# Shaping an antibody against a small phage protein

The target is a small phage protein, or possibly one domain of it. The site of interest combines a helical face with neighbouring strands and loops, and the binder is an antibody Fv, made of heavy and light variable domains.

The target sequence: MKIKIEKEMNLPELIQWAWDNPKLSGNKRFYSNDVERNCCVTFDVDSILCNVTGYVSINDKFTVQEEI

The starting design: VH: EVQLLESGGGLVQPGGSLRLSCAASGFTFSDYSMAWVRQAPGKGLEWVSLLRAKTGSTYYADSVKGRFTISRDNSKNTLFLQMNRLRVEDTAVYFCVRLARYSIGVADLWGRGTLVTVSS VL: DIQMTQSPSTLSASVGDRVTMTCRASQTIYGLLAWYQQKPGKAPKLLIYQASKLQSGIPSRFSGSGSGTEFTLTISSLQPDDVATYYCQQNFRPATFGLGTKVEIK

Predicted complex (target, then binder):
Amino acid sequence: MKIKIEKEMNLPELIQWAWDNPKLSGNKRFYSNDVERNCCVTFDVDSILCNVTGYVSINDKFTVQEEI
Amino acid sequence: EVQLLESGGGLVQPGGSLRLSCAASGFTFSDYSMAWVRQAPGKGLEWVSLLRAKTGSTYYADSVKGRFTISRDNSKNTLFLQMNRLRVEDTAVYFCVRLARYSIGVADLWGRGTLVTVSS
Amino acid sequence: DIQMTQSPSTLSASVGDRVTMTCRASQTIYGLLAWYQQKPGKAPKLLIYQASKLQSGIPSRFSGSGSGTEFTLTISSLQPDDVATYYCQQNFRPATFGLGTKVEIK
Repeated sequence: MKIKIEKEMNLPELIQWAWDNPKLSGNKRFYSNDVERNCCVTFDVDSILCNVTGYVSINDKFTVQEEI
Repeated sequence: EVQLLESGGGLVQPGGSLRLSCAASGFTFSDYSMAWVRQAPGKGLEWVSLLRAKTGSTYYADSVKGRFTISRDNSKNTLFLQMNRLRVEDTAVYFCVRLARYSIGVADLWGRGTLVTVSS
Repeated sequence: DIQMTQSPSTLSASVGDRVTMTCRASQTIYGLLAWYQQKPGKAPKLLIYQASKLQSGIPSRFSGSGSGTEFTLTISSLQPDDVATYYCQQNFRPATFGLGTKVEIK
């Protein structure tokens, strides 16, 4: 059983992480930790194209899971 | 000292091939994504190719897809660009760049460049 | 792809002047913009990343601002050493550069 950890990231960090982890990020939806924002960040299957629906600022935070 | 040194440029006829090399020193080469950026004489900058450190995934500009191949040898701290089927419009200074780990796509270290001239 | 439009293409000013140049993206890039300085015959040098963050070793007279689609690079007091071409670069999708703003001394 692999250990999963959560990491909090802003938008630039999320995009960098997605580029480095295409299997974990491709076709996945990422929502801002601020529940008042109606927004979603997605990446194509190769994590080359980043798509944003709704309002996101560069300082919004997102939580991703990584395995150790 | 932290540096990138390109080599392998020169004069080549259209349809020919060249292989560019970029020797890295002063940092842990295998930790960094790398790229090639070119500049035609008197013109602006153009991204040519990127090679991601962790995944080995590559990106190529549409103008070079199928003709250029980026690669690296981490044991030799060297980045390569194999350029095939060269065209006159590929004439440029080619810069080796290191991509920053603190901000996506940002080139925080540049080599001096190597000139590639494609002329009949 | 995201097009980057820089203006003006050439900017002439006197030593000590405050100079401002702009970079506009064809769609929002959420502040994922870098500025580079290139002096004649030299490789580019990173000045600003993430629209407003000053790279280590860059003089404080350089500053960047903007978000979304419109960004500015400002030199608060132009120096002779600042004669160069300045390029913006978006980092939201596979990178693209603007065509540059050439800064000259009158």

Residues are numbered sequentially along each chain, with no antibody numbering scheme, and binder positions are labelled heavy or light. All the structures and binding outcomes here are computed, not measured. Each step mutates the running best and is compared with it.

## The light chain's first and third loops

Step 1 is light G31W, in CDR-L1. The starting design has no dependable pose, so the glycine has no known partners. Predicted affinity increases, and the variant becomes the running best. The tryptophan lies against target L11, P12, S57 and I58. Its broad ring probably anchors the loop by covering a largely nonpolar patch that glycine, with no side chain, cannot.

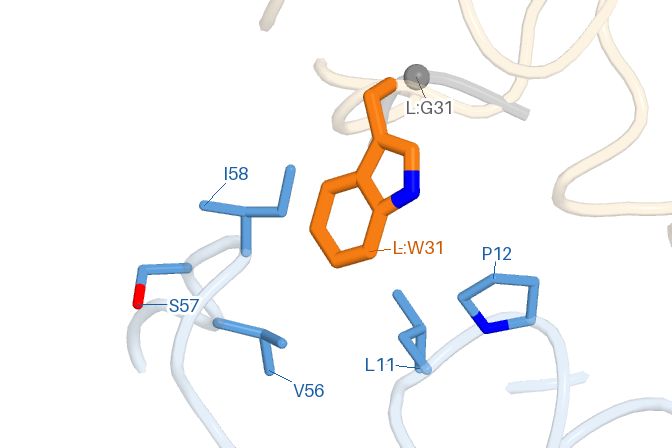
Light G31W beside target L11, P12, S57 and I58, with the old side chain in gray, the new one in orange and target residues in blue. The close-ups each come from a single predicted structure, whose polar contacts are dashed; some don't hold up in repeat predictions, and the text doesn't count them.

Step 2 is light R93Y, in CDR-L3. The arginine rests on target L49 and hydrogen bonds to N51 and the backbone of C50. This variant is one to drop: it is predicted to bind far worse. The model no longer finds a convincing pose, perhaps because a stiff ring cannot reproduce arginine's flexible reach to the strand.

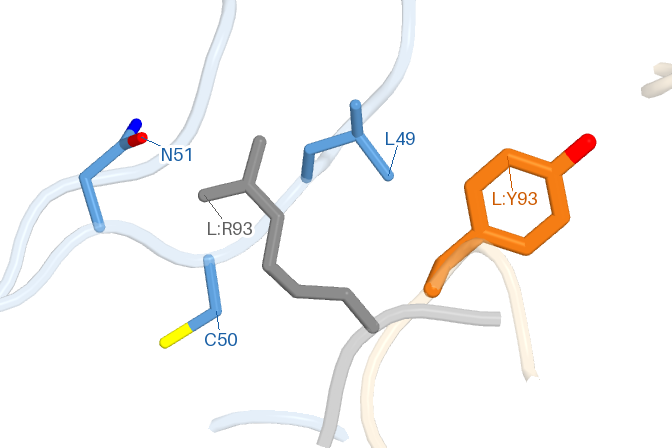
Light R93Y laid onto the earlier pose, near target L49, C50 and N51.

Step 3 tries light L32W, replacing a leucine that touches target L11 and P12. Binding drops sharply, per the model, and the leucine stays. No reliable pose remains. Next to light W31, there may be no room for another large ring.

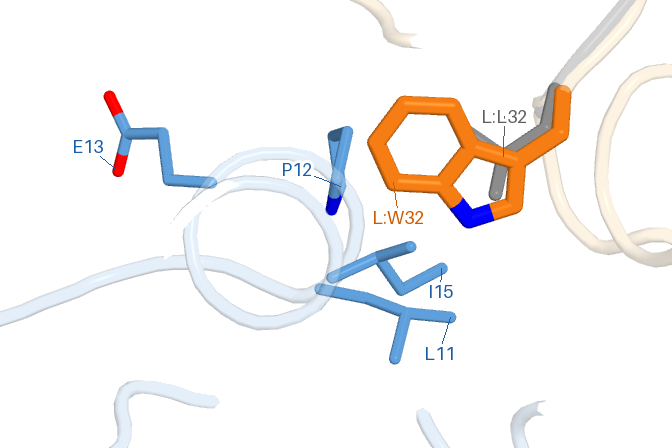
Light L32W laid onto the earlier pose, near target L11, P12, E13 and I15.

## Both chains, from the helix to the strand

Step 4 is heavy L99I + light R93N. The CDR-H3 leucine touches target W19, while the arginine holds L49, C50 and N51. With these mutations, predicted affinity slips, so neither is kept. The isoleucine has no steady contact, possibly because it branches closer to the backbone. The shorter asparagine meets target L49 and C50 and keeps the backbone hydrogen bond, but misses N51. Either loss could matter.

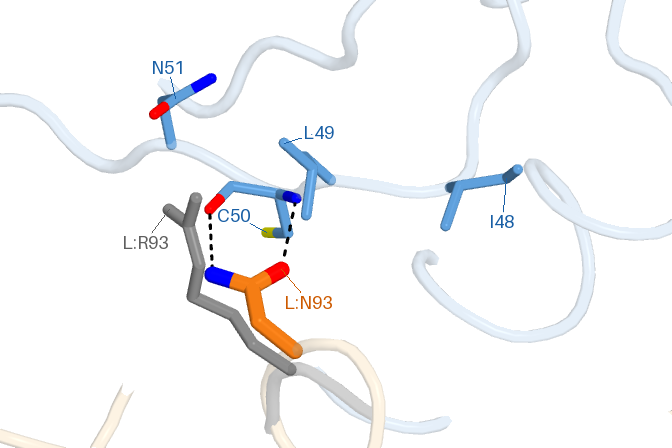
Light R93N with target I48, L49, C50 and N51.

Step 5 is light Y30V + light P94W. The tyrosine covers target L11, V52 and V56, and the proline touches L49. The variant is predicted to bind worse and is set aside. Its pose is uncertain. Valine may be too small for the tyrosine's patch, or losing proline may reshape CDR-L3; this pair cannot tell us which.

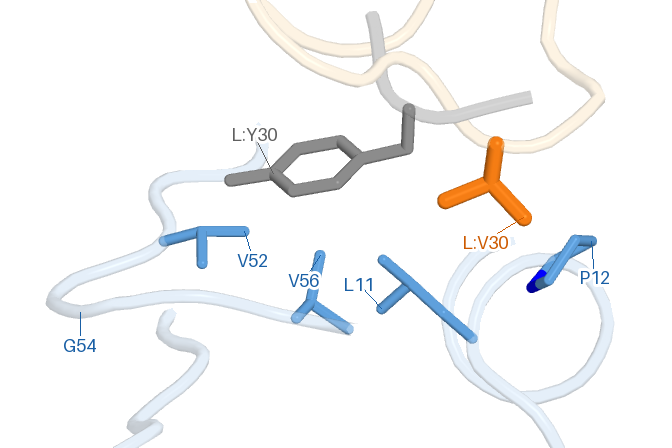
Light Y30V with target L11, P12, V52, G54 and V56.

## The heavy chain around the target's W19

Step 6 is heavy I104R, in CDR-H3, where isoleucine nestles against target P12, I15, Q16 and W19. Predicted binding is greatly diminished, and the mutation is discarded. The complex loses its defined pose, plausibly because a long, charged side chain is costly to bury against this mostly nonpolar helical face.

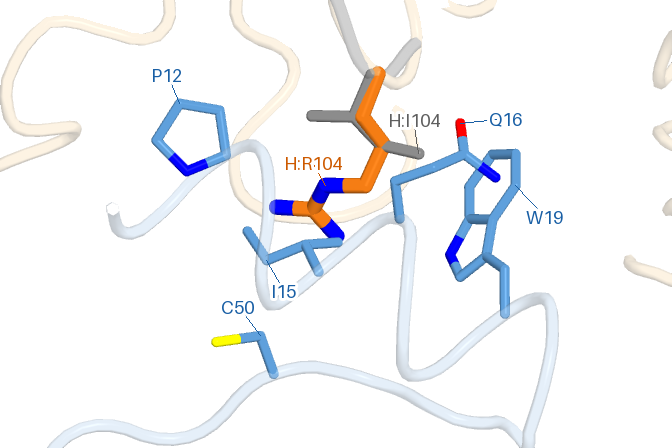
Heavy I104R laid onto the earlier pose, near target P12, I15, Q16 and W19.

Step 7 is heavy R52V + heavy I104P. The CDR-H2 arginine touches target W19 and I48 and hydrogen bonds to the S47 backbone; the isoleucine sits on the helix as before. Computed affinity increases, making this the running best.

Valine keeps only W19, while proline keeps all the isoleucine's partners. Heavy Y59 now reaches target I48, light P94 shifts from L49 to I48, and light Q50 meets P12, although light F92 loses I15. Proline may stiffen the loop while keeping it nonpolar, but neither mutation can take the credit alone.

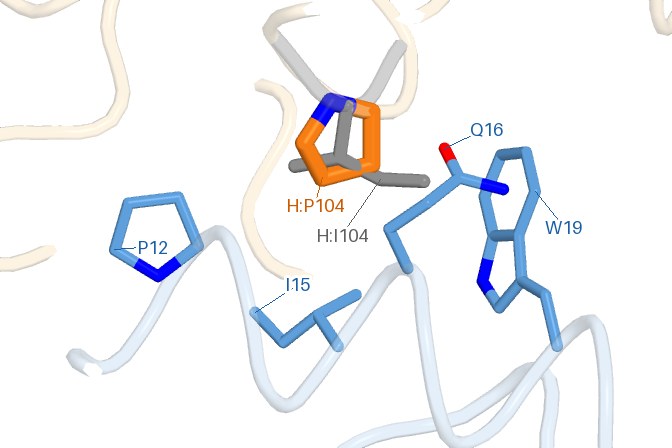
Heavy I104P against target P12, I15, Q16 and W19.

Step 8 is heavy K54A + heavy T58W, both in CDR-H2. The lysine touches target D20, and the threonine only grazes I48. This variant is a keeper, predicted to bind better, and becomes the running best.

Alanine contacts target D20 and P22, while the tryptophan finds no steady partner. Heavy S33 gains W19 and heavy R101 forms a salt bridge with D20, as heavy T55 loses D20 and heavy Y59 loses I48 and L49. The gain may come from the loops settling differently, though which mutation drives it is unresolved.

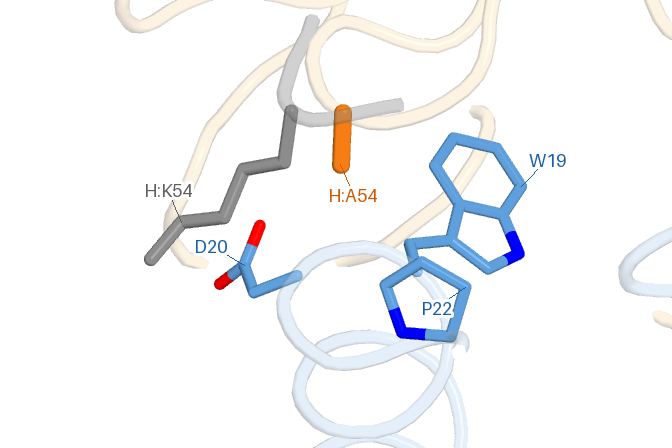
Heavy K54A near target W19, D20 and P22, with the old binder laid onto the new pose.

Step 9 tries heavy L50I + heavy V52K. Both old residues touch target W19, and the valine now also reaches I48. Binding drops, per the model, and the pair is left behind. Lysine keeps the valine's partners and adds hydrogen bonds to the backbone of W19 and D46. However, position 50 and heavy S33 both lose W19, which may outweigh the new bonds.

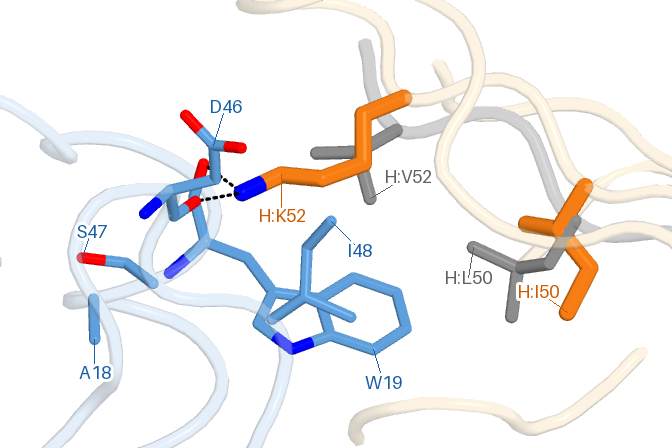
Heavy V52K + heavy L50I with target W19, D46, S47 and I48.

## CDR-H2 and the other contact loops

Step 10 is heavy S33D + light Y30F. The CDR-H1 serine touches target W19, and the tyrosine spans L11, V52, Y55 and V56. Modelled affinity falls steeply, so the running best stands. No clear pose emerges. A negative charge beside target W19 could be unfavorable, as could removing the tyrosine's hydroxyl, and the effects cannot be separated.

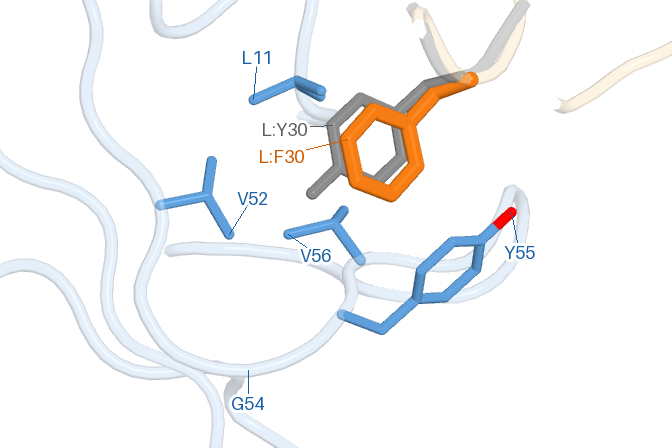
Light Y30F laid onto the earlier pose, near target L11, V52, G54, Y55 and V56.

Step 11 is heavy V52K alone, replacing the valine against target W19 and I48. The variant is expected to bind worse, and valine stays. Here lysine touches only W19, without the backbone hydrogen bonds of step 9. In this setting it seems to bring a charge into the interface with little in return, so heavy L50I need not explain that earlier loss.

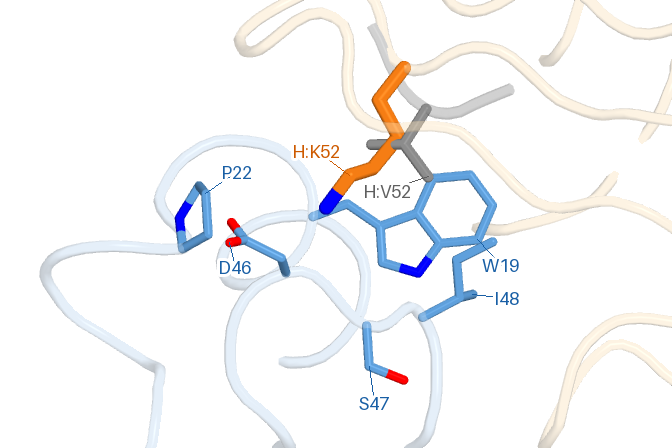
Heavy V52K with target W19, P22, D46, S47 and I48.

Step 12 is heavy V52K + heavy T55G + light W31G. The valine contacts target W19 and I48, the threonine P22, and the tryptophan L11, P12, S57 and I58. Predicted binding is much diminished, and none of this is carried forward.

Lysine touches W19 and I48 and regains its backbone bonds, heavy S57 hydrogen bonds to target D46, and light F92 recovers I15. But heavy G55 only brushes P22, and light G31 holds nothing steadily. Heavy P104 also loses P12, light Y30 loses Y55, and light L32 loses L11. Given step 1, removing the tryptophan is a likely contributor.

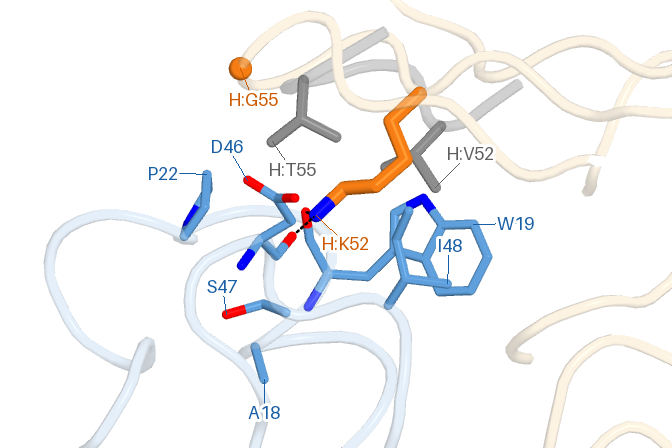
Heavy V52K + heavy T55G with target W19, P22, D46 and I48.

## Along the target's strand and flanking loops

Step 13 is light R93V, removing the arginine that touches target L49 and bonds to C50 and N51. Predicted affinity decreases greatly, and arginine stays. The model cannot place the binder with confidence. Valine's side chain makes no hydrogen bonds, and in this background nothing appears to compensate.

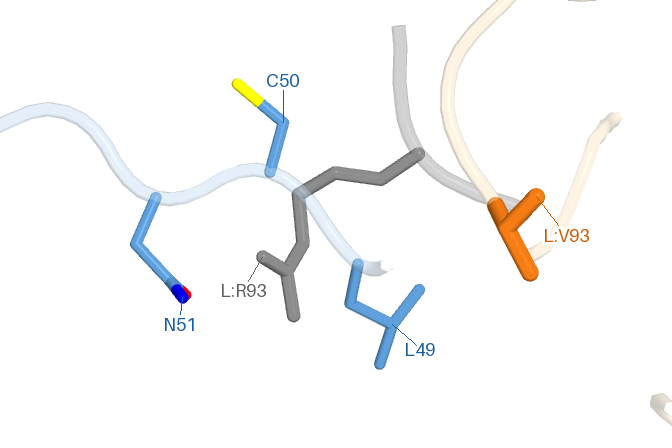
Light R93V laid onto the earlier pose, near target L49, C50 and N51.

Step 14 is light Y30L, at the tyrosine covering target L11, V52, Y55 and V56. This one is dropped, with far worse predicted binding and no settled pose. Together with the valine and phenylalanine variants, it suggests that nonpolar character is not enough, and that tyrosine's flat ring and hydroxyl may both count.

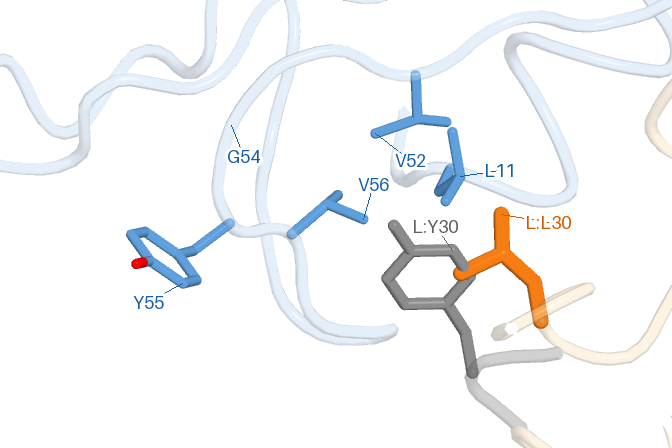
Light Y30L laid onto the earlier pose, near target L11, V52, Y55 and V56.

Step 15 tries heavy V52K + heavy W58T + light R93V. The valine touches target W19 and I48, the tryptophan has no steady partner, and the arginine engages L49, C50 and N51. Binding rises, per the model, and this becomes the running best.

Lysine contacts target W19 and I48 and hydrogen bonds to the backbone of W19 and D46. The restored threonine skims I48, and light V93 sits against I48 and L49. Heavy S33 adds a hydrogen bond to W19, heavy S57 meets D46, and heavy Y59 regains I48. The D20 contacts of heavy A54 and R101 disappear, as does light Y30's contact with Y55.

Heavy V52K and light R93V each lower predicted binding alone, so context matters. Removing the bulky tryptophan may let both chains close around target I48, but that mutation is never tested by itself.

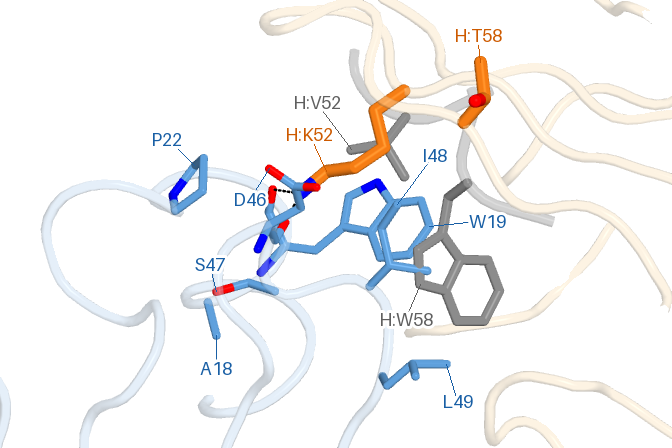
Heavy V52K + heavy W58T with target W19, D46, I48 and L49.

Step 16 is heavy K52R + heavy S57K + heavy A100P. The lysine holds target W19, D46 and I48, the serine hydrogen bonds to D46, and the CDR-H3 alanine lightly touches Q16. Predicted affinity falls a long way, and the running best is unchanged. No trustworthy pose survives. Larger cationic side chains may crowd the D46 loop, or proline may distort CDR-H3. Earlier designs accommodate heavy R52, so it cannot simply be blamed.

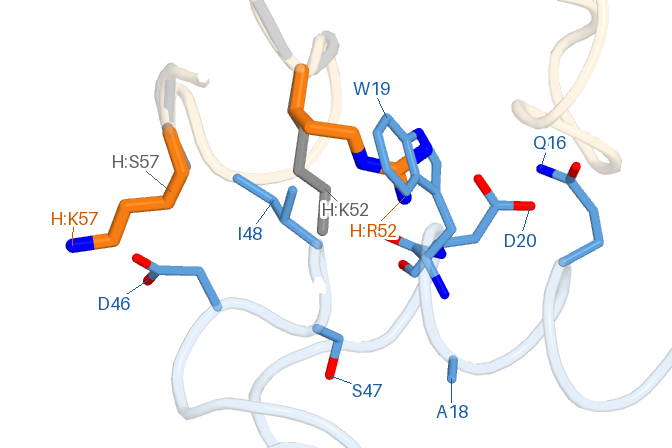
Heavy K52R + heavy S57K laid onto the earlier pose, near target W19, D46, S47 and I48.

## What this target wants

The overall best is the step 15 design, which has a confidently modelled interface and is predicted to bind far better than the start. It differs from the start by heavy R52K + heavy K54A + heavy I104P + light G31W + light R93V.

Its sequence: VH: EVQLLESGGGLVQPGGSLRLSCAASGFTFSDYSMAWVRQAPGKGLEWVSLLKAATGSTYYADSVKGRFTISRDNSKNTLFLQMNRLRVEDTAVYFCVRLARYSPGVADLWGRGTLVTVSS VL: DIQMTQSPSTLSASVGDRVTMTCRASQTIYWLLAWYQQKPGKAPKLLIYQASKLQSGIPSRFSGSGSGTEFTLTISSLQPDDVATYYCQQNFVPATFGLGTKVEIK

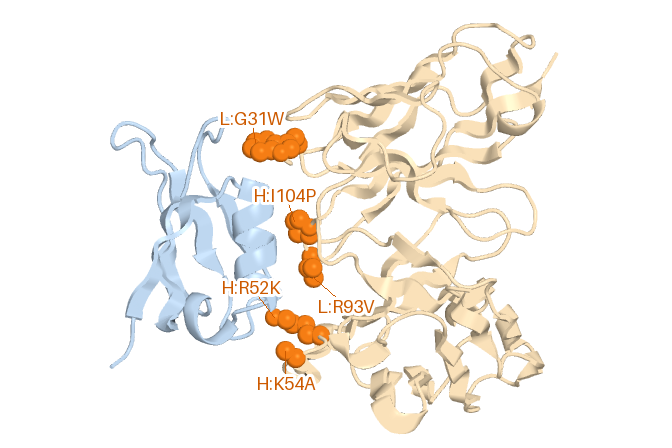
The final complex, with the target in pale blue, the binder in pale orange and side chains that differ from the start as orange spheres.

The predictions favor aromatic cover for the patch around target L11, P12 and V56. Light W31 provides it alongside light Y30, which also touches V52 and hydrogen bonds to the G54 backbone. Light L32 and Q50 meet P12, and light F92 covers C50 and V52.

On the helix, they favor a compact nonpolar residue at heavy 104, with proline against target P12, I15 and Q16. Target W19 is enclosed by heavy L50, L99, K52 and the small, hydrogen-bonding S33. At the adjoining loop, heavy K52 and S57 bond to D46, while heavy Y59 and light V93 cover I48 and L49. Heavy K52 and light V93 are favored only in the design that has both, along with heavy T58; otherwise the model prefers valine at heavy 52 to lysine, and arginine at light 93.

The predictions argue against replacing light Y30, stripping away light W31, putting a bulky ring at light 32 or 93, or placing arginine at heavy 104. Variants that swap heavy L50 or L99 for isoleucine, or heavy S33 for aspartate, also fare worse, though always alongside another mutation. Above all, the predictions favor preserving nonpolar cover, since new hydrogen bonds do not rescue the variants that give it up.